# Sequence changes in a nanobody designed against YokK

A surface that mixes negative charge with exposed hydrocarbon is an awkward thing to bind, because charged groups are costly to pull out of water while their greasy neighbours favor being covered. YokK, an SPBc2 prophage-derived protein from Bacillaceae, presents such a site, with glutamates scattered among hydrophobic residues across loops, strands and a helical stretch near the C-terminus.

The target sequence: MGNNYINQIENKLNTLNIKKQEVFSLNSRENQIKKIETMYDIFIPKDYKEFLLNYDETFFENEVTYKPIETSPWTSKEGTQVFEGLYGLAGENNLFDQIEGYLNRMPNCMIPIGESPGGNLICLGVKESIISKVYFWNHENEREAKIMVGIEDASDEINSYWDNIHLVSKTFLGFLSGLELINETENIDVDDVELWLDDELLDD

The starting nanobody: QLQLVESGGGLVQAGGSMRLSCAASGSLGRYLFGWHRQAPGKQRELVAAIIVENTFMDDSVKGRFTISRDNTKNTVYLQMNSLKVEDTAVYYCARGSLRSHGREYWGQGTQVTVSS

Backbone model:
């Protein structure tokens, strides 16, 4: 079993109804990845690199969930959170533009690689002790939001601000492997819906 | 990102009817969609919700309002009958999921004004 990241990625994404891209130039994609690594002084892990080489923007039509290692206020009673999709190298929501747009809004040891609902992000560790780890980044409690309402002072402390960041997975491939497509024939538990609609969850 | 666009609001006399539409830029799927309203000076409140074929209505609108969806048009509807002045508010469409907590997507809202 040599390097089989792409096989595992492809097998999993097929179960989520995502097809591998027809890629015109792997060399061009390799060069784009190297540019990102050089520009931001980061390392893109091999499993995530294989995704970037073979897929582009990957957003799901149906509900897809993951179970994070660390729970947060966004984690359901069942231990799940919703995942919207992953950025690719091309297009208007490409990886480079997303990294640029979030500079100084998260520690510089991670980059945004995809989205959860509500403006929240899935991020990947790309430096030092957190390399390869996958995180949930919460938009509502980001440092910038707290500065705007006067809870935090403006400072050079973004790299130590982790209050809105929760560990999801030890690796990118581990994260992908844990994704689940919600079965369209699954019964809806009315009591769970009514609990979810409780004033505390909806009135906030 | 998913976008939700409300339409169908406007001015209506008490006792009248109106239908609001919430057009989603993607599939409705098995997500929970809700209609919320906010009157001037009041907190936003849930009016109705729908997930697949299950519907939920606030007591204040039961028997007068009906929520429905059309999967081929990716649109959720709020049919409002027997309108009262107290129904005057900005109505918002929102999407959530039973598989997560937290706010997901909200529309910009559509004004409903019920005149006596």
């Amino acid at each position: 079993m040599g390097n089989n990241y792409i096989n595992q990625i492809e097998n999993k994404l097929n179960t989520l109804n995502i097809k591998k891209q027809e890629v015109f130039s792997l060399n061009s994609r390799e060069n784009q990845i190297k540019k990102i690594e050089t520009m931001y002084d980061i390392f893109i892990p091999k499993d995530y690199k294989e995704f970037l080489l073979n897929y582009d923007e990957t957003f799901f039509e149906n509900e897809v969930t993951y179970k994070p290692i660390e729970t947060s206020p966004w984690t359901s009673k069942e231990g799940t959170q919703v995942f919207e999709g992953l950025y690719g190298l091309a297009g208007e929501n490409n990886l480079f533009d997303q990294i640029e747009g979030y500079l100084n809004r998260m520690p510089n040891c991670m980059i945004p690689i995809g989205e959860s609902p509500g403006g929240n992000l899935i991020c990947l560790g790309v430096k030092e002790s957190i390399i390869s780890k996958v995180y949930f980044w919460n938009h509502e409690n980001e440092r910038e939001a707290k500065i705007m309402v006067g809870i935090e002072d403006a400072s050079d402390e973004i790299n130590s601000y982790w209050d809105n960041i929760h560990l999801v997975s030890k690796t990118f491939l581990g994260f992908l492997s844990g994704l689940e497509l919600i079965n369209e024939t699954e019964n809806i538990d009315v009591d769970d819906v009514e609990l979810w609609l409780d004033d505390e969850l909806l009135d906030d | 990102q998913l976008q939700l666009v409300e339409s169908g609001g406007g001015l209506v006399q008490a006792g009248g009817s109106m239908r609001l539409s919430c057009a989603a830029s993607g599939s409705l799927g098995r997500y929970l969609f809700g209609w919320h309203r906010q009157a001037p000076g009041k907190q936003r409140e849930l009016v109705a919700a729908i997930i697949v074929e299950n519907t939920f209505m606030d007591d204040s609108v039961k028997g007068r309002f009906t929520i429905s969806r059309d999967n081929t048009k990716n649109t959720v509807y709020l049919q409002m009958n027997s309108l009262k002045v107290e129904d005057t508010a900005v109505y918002y469409c929102a999407r959530g999921s039973l598989r997560s907590h937290g706010r997901e997507y909200w529309g910009q809202g559509t004004q409903v004004t019920v005149s006596s």

All structures and effects on binding described here come from computation, not experiment. Residues are numbered sequentially along each chain, without an antibody numbering scheme. Each candidate makes one change to the template, meaning the best design so far, and is compared with it.

1. The first change is E104→L, in the nanobody's CDR3 loop. The glutamate rests against the target's P117 and lies near another negative charge, target E84. Predicted affinity is higher, and this candidate becomes the template. The leucine finds no steady partner, but the nanobody shifts, with its Q1 gaining hydrogen bonds to the backbone of target S116 and G119 while other bonds are lost. Relief of charge repulsion is the likeliest explanation.

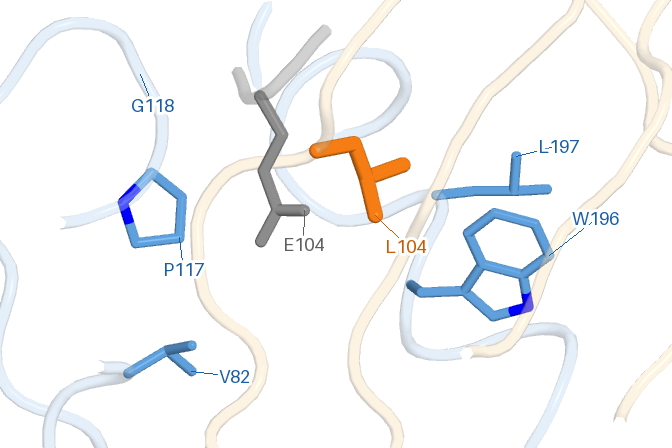
E104→L near target V82, P117, G118, W196 and L197, with the old side chain in gray, the new one in orange and target residues in blue. Only one of the repeated predictions is pictured each time, with dashes for its possible hydrogen bonds; only those that persist from model to model count as bonds in the text.

2. G96→S adds a small side chain to a CDR3 glycine that only grazes target E63 and W196. Predicted binding is far weaker, and the glycine stays. The candidate cannot be placed reliably on the target, so there are no new contacts to read. The loop may need glycine's backbone freedom, or it may lack room for anything larger.

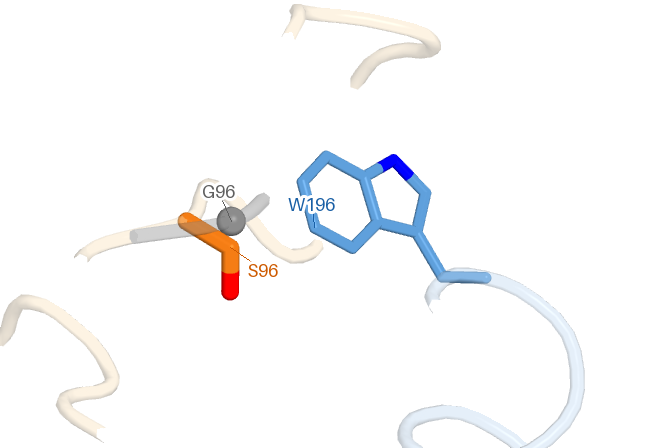
G96→S, shown with target W196.

3. In CDR2, N54→L replaces an asparagine that lies against target I188. The result is much lower predicted affinity, and the change is dropped. No dependable model of the complex emerges. Leucine beside isoleucine looks like a natural hydrophobic match, so the contacts do not explain this loss.

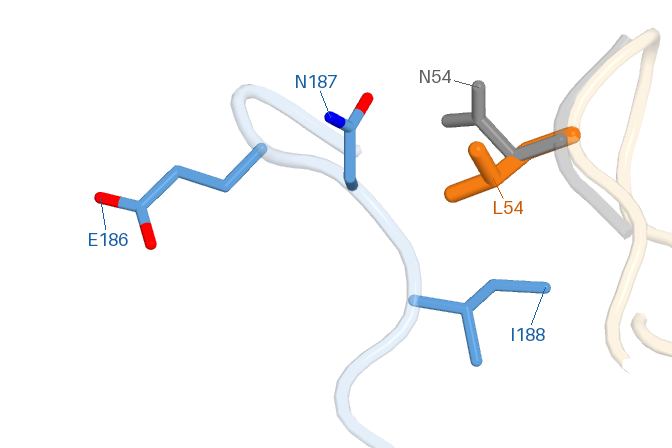
N54→L, with the candidate overlaid on the template's pose beside target E186, N187 and I188.

4. F56→E puts a carboxylate in place of a CDR2 phenylalanine that touches V190 in the target's helical stretch. Predicted binding becomes far weaker, so the template keeps F56. The binding arrangement is now uncertain. A charged group is probably a poor cover for valine, especially on a target that is already acidic.

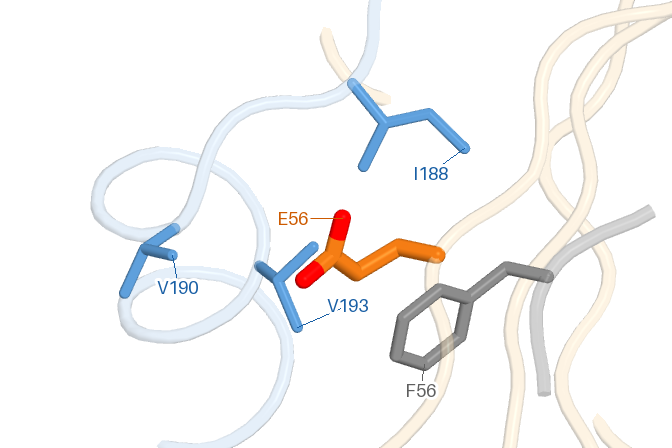
F56→E next to target I188, V190 and V193.

5. G34→L introduces a bulky side chain in CDR1, where the glycine makes only glancing contact with target W196. This candidate has much lower predicted affinity and is set aside. With no trustworthy pose, the cause is a guess: leucine may crowd the space that the target's tryptophan needs, or disturb the nanobody's own packing.

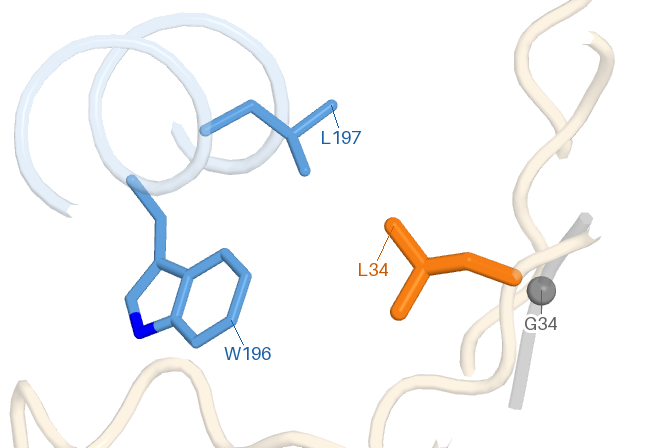
G34→L alongside target W196 and L197.

6. Y31→F removes a hydroxyl from CDR1. The tyrosine lies along target E61, N62 and E63 and hydrogen-bonds to the backbone of target F60 and N62. Predicted binding is stronger, and F31 joins the template. The ring keeps its packing without the hydrogen bonds, and the nanobody's L98 gains contact with target I188. The ring appears to be the useful part, while the hydroxyl's bonds may not repay the cost of taking it out of water.

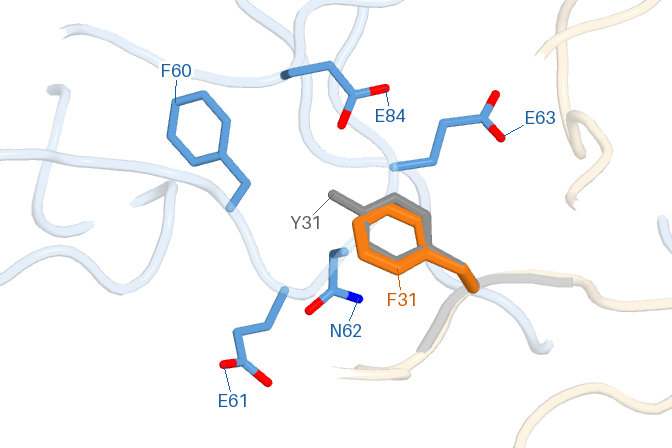
Y31→F among target F60, E61, N62, E63 and E84.

7. L98→N swaps a CDR3 leucine for a polar residue of similar size. The leucine touches target I182, E184 and I188, and its backbone hydrogen-bonds to target E63. Predicted affinity is far lower, leaving the template as it is. In a shifted pose, the asparagine keeps only the contact with E184. It seems unable to replace the hydrocarbon surface that the target's isoleucines favor.

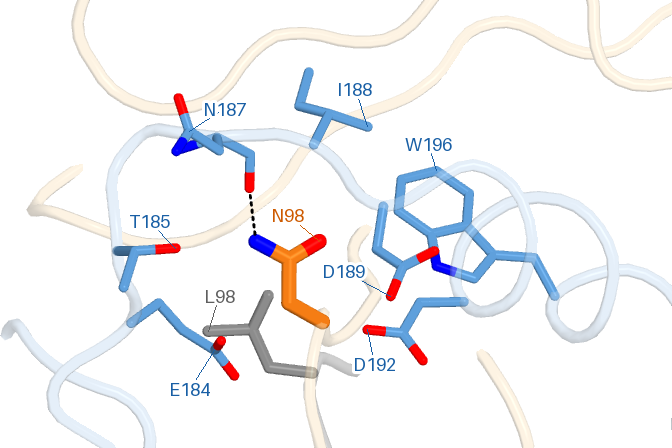
L98→N with nearby target residues, including E184, I188 and W196.

8. R103→I exchanges a CDR3 arginine, which forms a salt bridge with target E140, for a branched hydrophobic residue. The candidate shows higher predicted affinity and becomes the template. The isoleucine meets target L197, and as the pose adjusts, the nanobody's S100 and H101 gain hydrogen bonds to target E78 and the T80 backbone, respectively. Its S27 also reaches target E61. Together, these contacts may be worth more than the lost salt bridge.

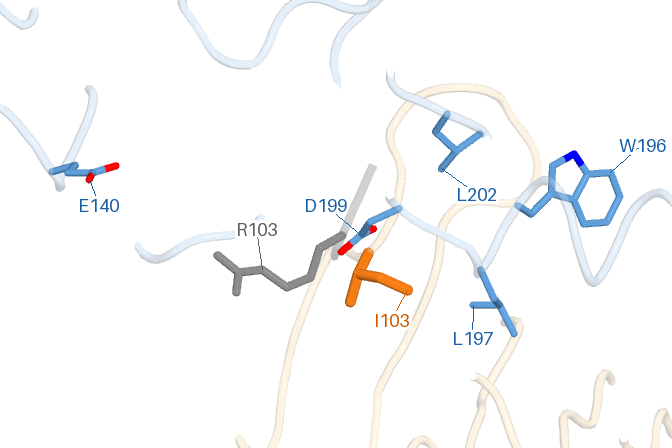
R103→I, shown with target E140, W196, L197, D199 and L202.

9. R95→I makes the same exchange at another CDR3 arginine, this one paired with target E84. Here predicted binding is far weaker, and the arginine is retained. No reliable pose is found. The salt bridge to E84 may be an anchor, which would illustrate how differently two similar charge pairs can matter within one interface.

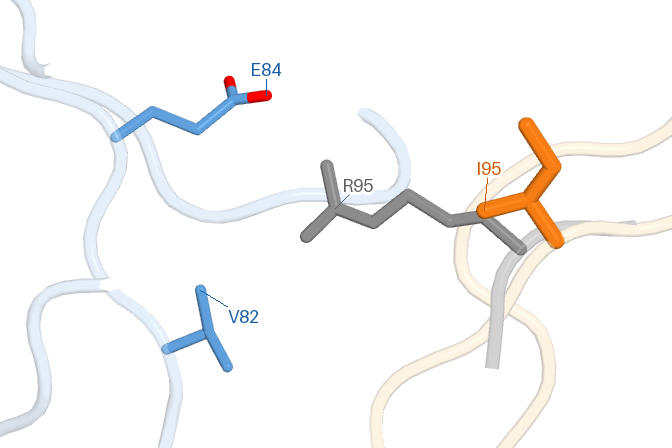
R95→I beside target V82 and E84.

10. L98→F enlarges the CDR3 leucine, which in the current template contacts target I182 and W196 and makes backbone hydrogen bonds to target E63 and W196. Predicted affinity is about the same, so L98 stays. Phenylalanine preserves these interactions and also leans on target E63 and E184. Taken with the asparagine result, this suggests that hydrophobic character matters here and extra size adds little.

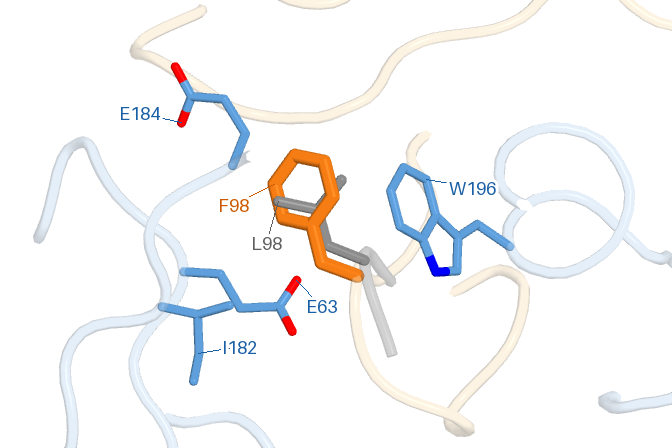
L98→F among target E63, I182, E184 and W196.

11. H101→V alters a CDR3 histidine that nestles against target S76, T80, Q81 and V82 and hydrogen-bonds to both the side chain and backbone of T80. Weaker predicted binding follows, and the change is not kept. Valine merely brushes target L195 and W196, and the nanobody's S100 loses its bond to target E78. A short nonpolar side chain probably lacks both the reach and the polar atoms to hold this target loop.

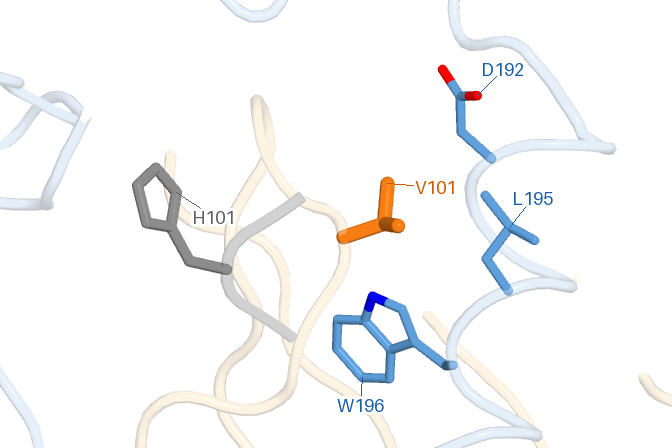
H101→V, with the template overlaid on the candidate's pose near target D192, L195 and W196.

12. F56→Y adds a hydroxyl to the CDR2 ring, which now sits against target V190, V193 and E194. Predicted binding is essentially unchanged, and the template keeps phenylalanine. Tyrosine touches V190 and E194 only lightly, while the nanobody's L98 picks up contact with target E63. Either uncharged aromatic ring seems acceptable at a position where glutamate is not.

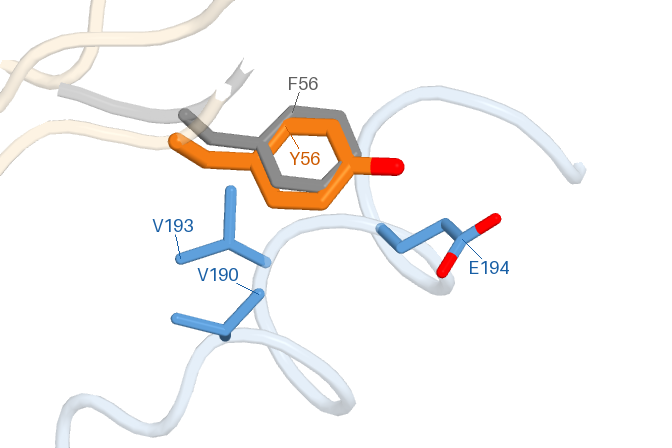
F56→Y next to target V190, V193 and E194.

13. R95→Q replaces the arginine that bridges to target E84 with a polar but neutral side chain. Predicted affinity is lower, so R95 remains. Glutamine makes no lasting contact with the target, and the contacts of the nanobody's Q1 rearrange. The loss is smaller than with isoleucine, but both results point to a need for arginine's charge and reach.

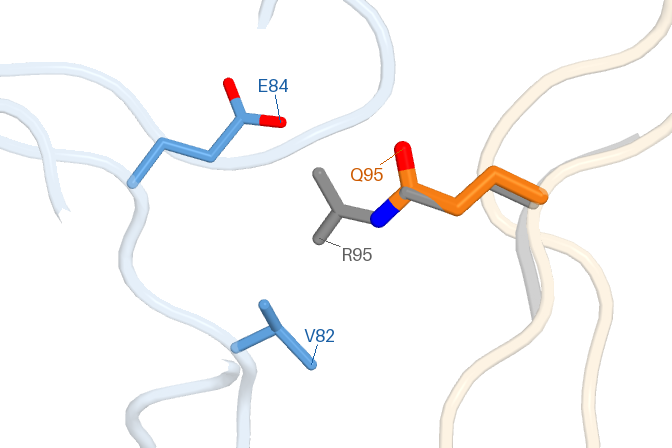
R95→Q, shown with target V82 and E84.

14. L104→Q changes the leucine introduced earlier, which by now rests on target V82 and P117. The candidate's predicted binding is weaker, and leucine stays. Glutamine keeps the contact with P117 but loses V82. Because even this neutral relative of glutamate falls short, leucine's advantage probably includes hydrophobic packing as well as the absence of a negative charge.

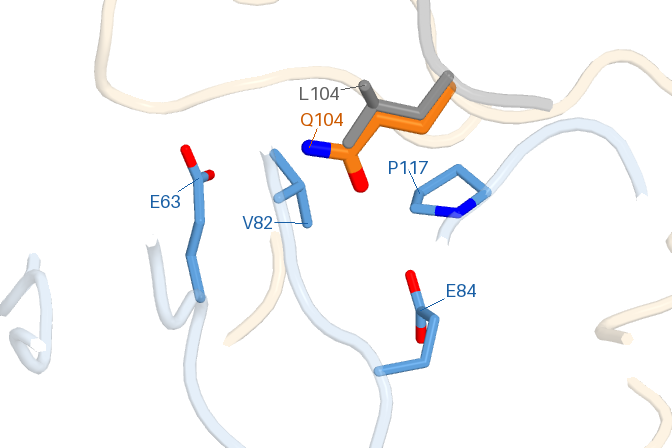
L104→Q near target E63, V82, E84 and P117.

15. S97→Y puts a large ring in place of a CDR3 serine that hydrogen-bonds to target E63. Predicted affinity is much lower, and the template is unchanged. Tyrosine touches target E63, V82, E84 and P117 and hydrogen-bonds to E84, but the nanobody moves and its Q1 loses its hold on target E115 and S116. The ring seems to win local contacts at the expense of the wider fit.

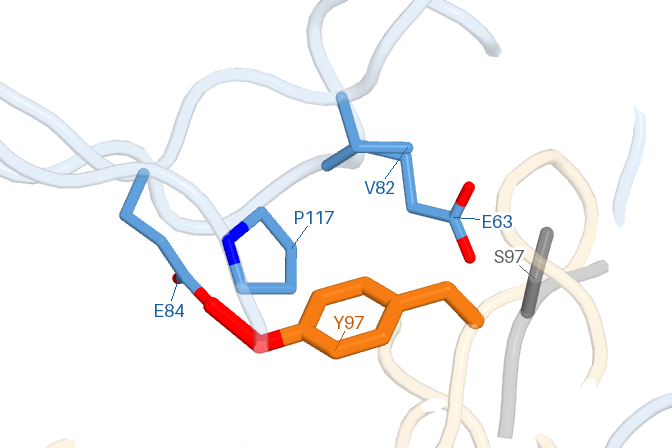
S97→Y among target E63, V82, E84 and P117.

16. N54→T substitutes another small polar residue for the CDR2 asparagine, now only in faint contact with target I188. There is no appreciable difference in predicted binding, and N54 is kept. Threonine has no consistent partner, and some packing around target W196 and L197 is reshuffled. Direct contact from this position appears dispensable, so the earlier loss with leucine may reflect its bulk or greasiness.

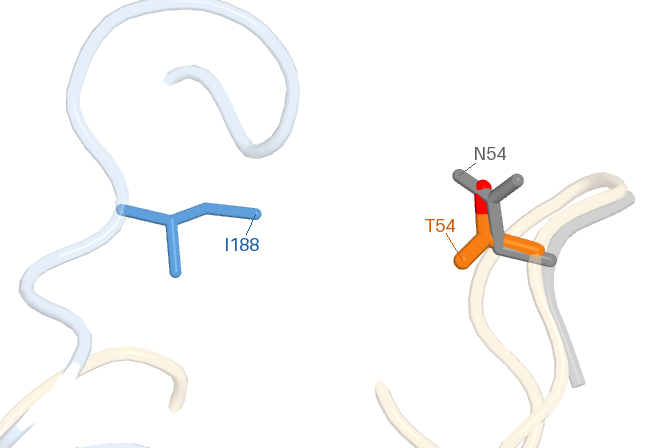
N54→T beside target I188.

The best design overall is candidate 8, which carries Y31→F, R103→I and E104→L. Its predicted binding is far stronger than that of the starting nanobody, and its interface is modelled with confidence.

Its sequence: QLQLVESGGGLVQAGGSMRLSCAASGSLGRFLFGWHRQAPGKQRELVAAIIVENTFMDDSVKGRFTISRDNTKNTVYLQMNSLKVEDTAVYYCARGSLRSHGILYWGQGTQVTVSS

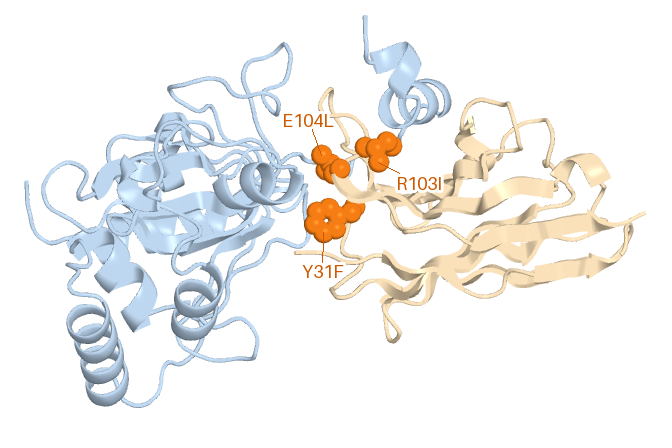
The whole final complex, with the target in pale blue, the nanobody in pale orange and the side chains that differ from the start as orange spheres.

Against this acidic target, the predictions favor a binder with well-placed hydrophobic side chains and a few specific polar ones, mostly in CDR3. The hydrophobic set is leucine or phenylalanine at 98 against target I182 and W196, isoleucine at 103 against target L197, and leucine at 104 against target V82 and P117. Outside CDR3, they favor phenylalanine at 31 along the target's E61 to E63 loop, and an aromatic ring at 56 near target V190.

The polar residues to preserve are R95 for its salt bridge to target E84, a small S97 bonded to target E63, and H101 against the target loop around T80. Positive charge seems to help only in the right place, since position 103 fares better without it. The predictions argue against acidic side chains at 56 and 104, polar amides at 98 and 104, and a bulky ring at 97. They also favor leaving the binder's glycines at 34 and 96 alone and keeping position 54 small and polar.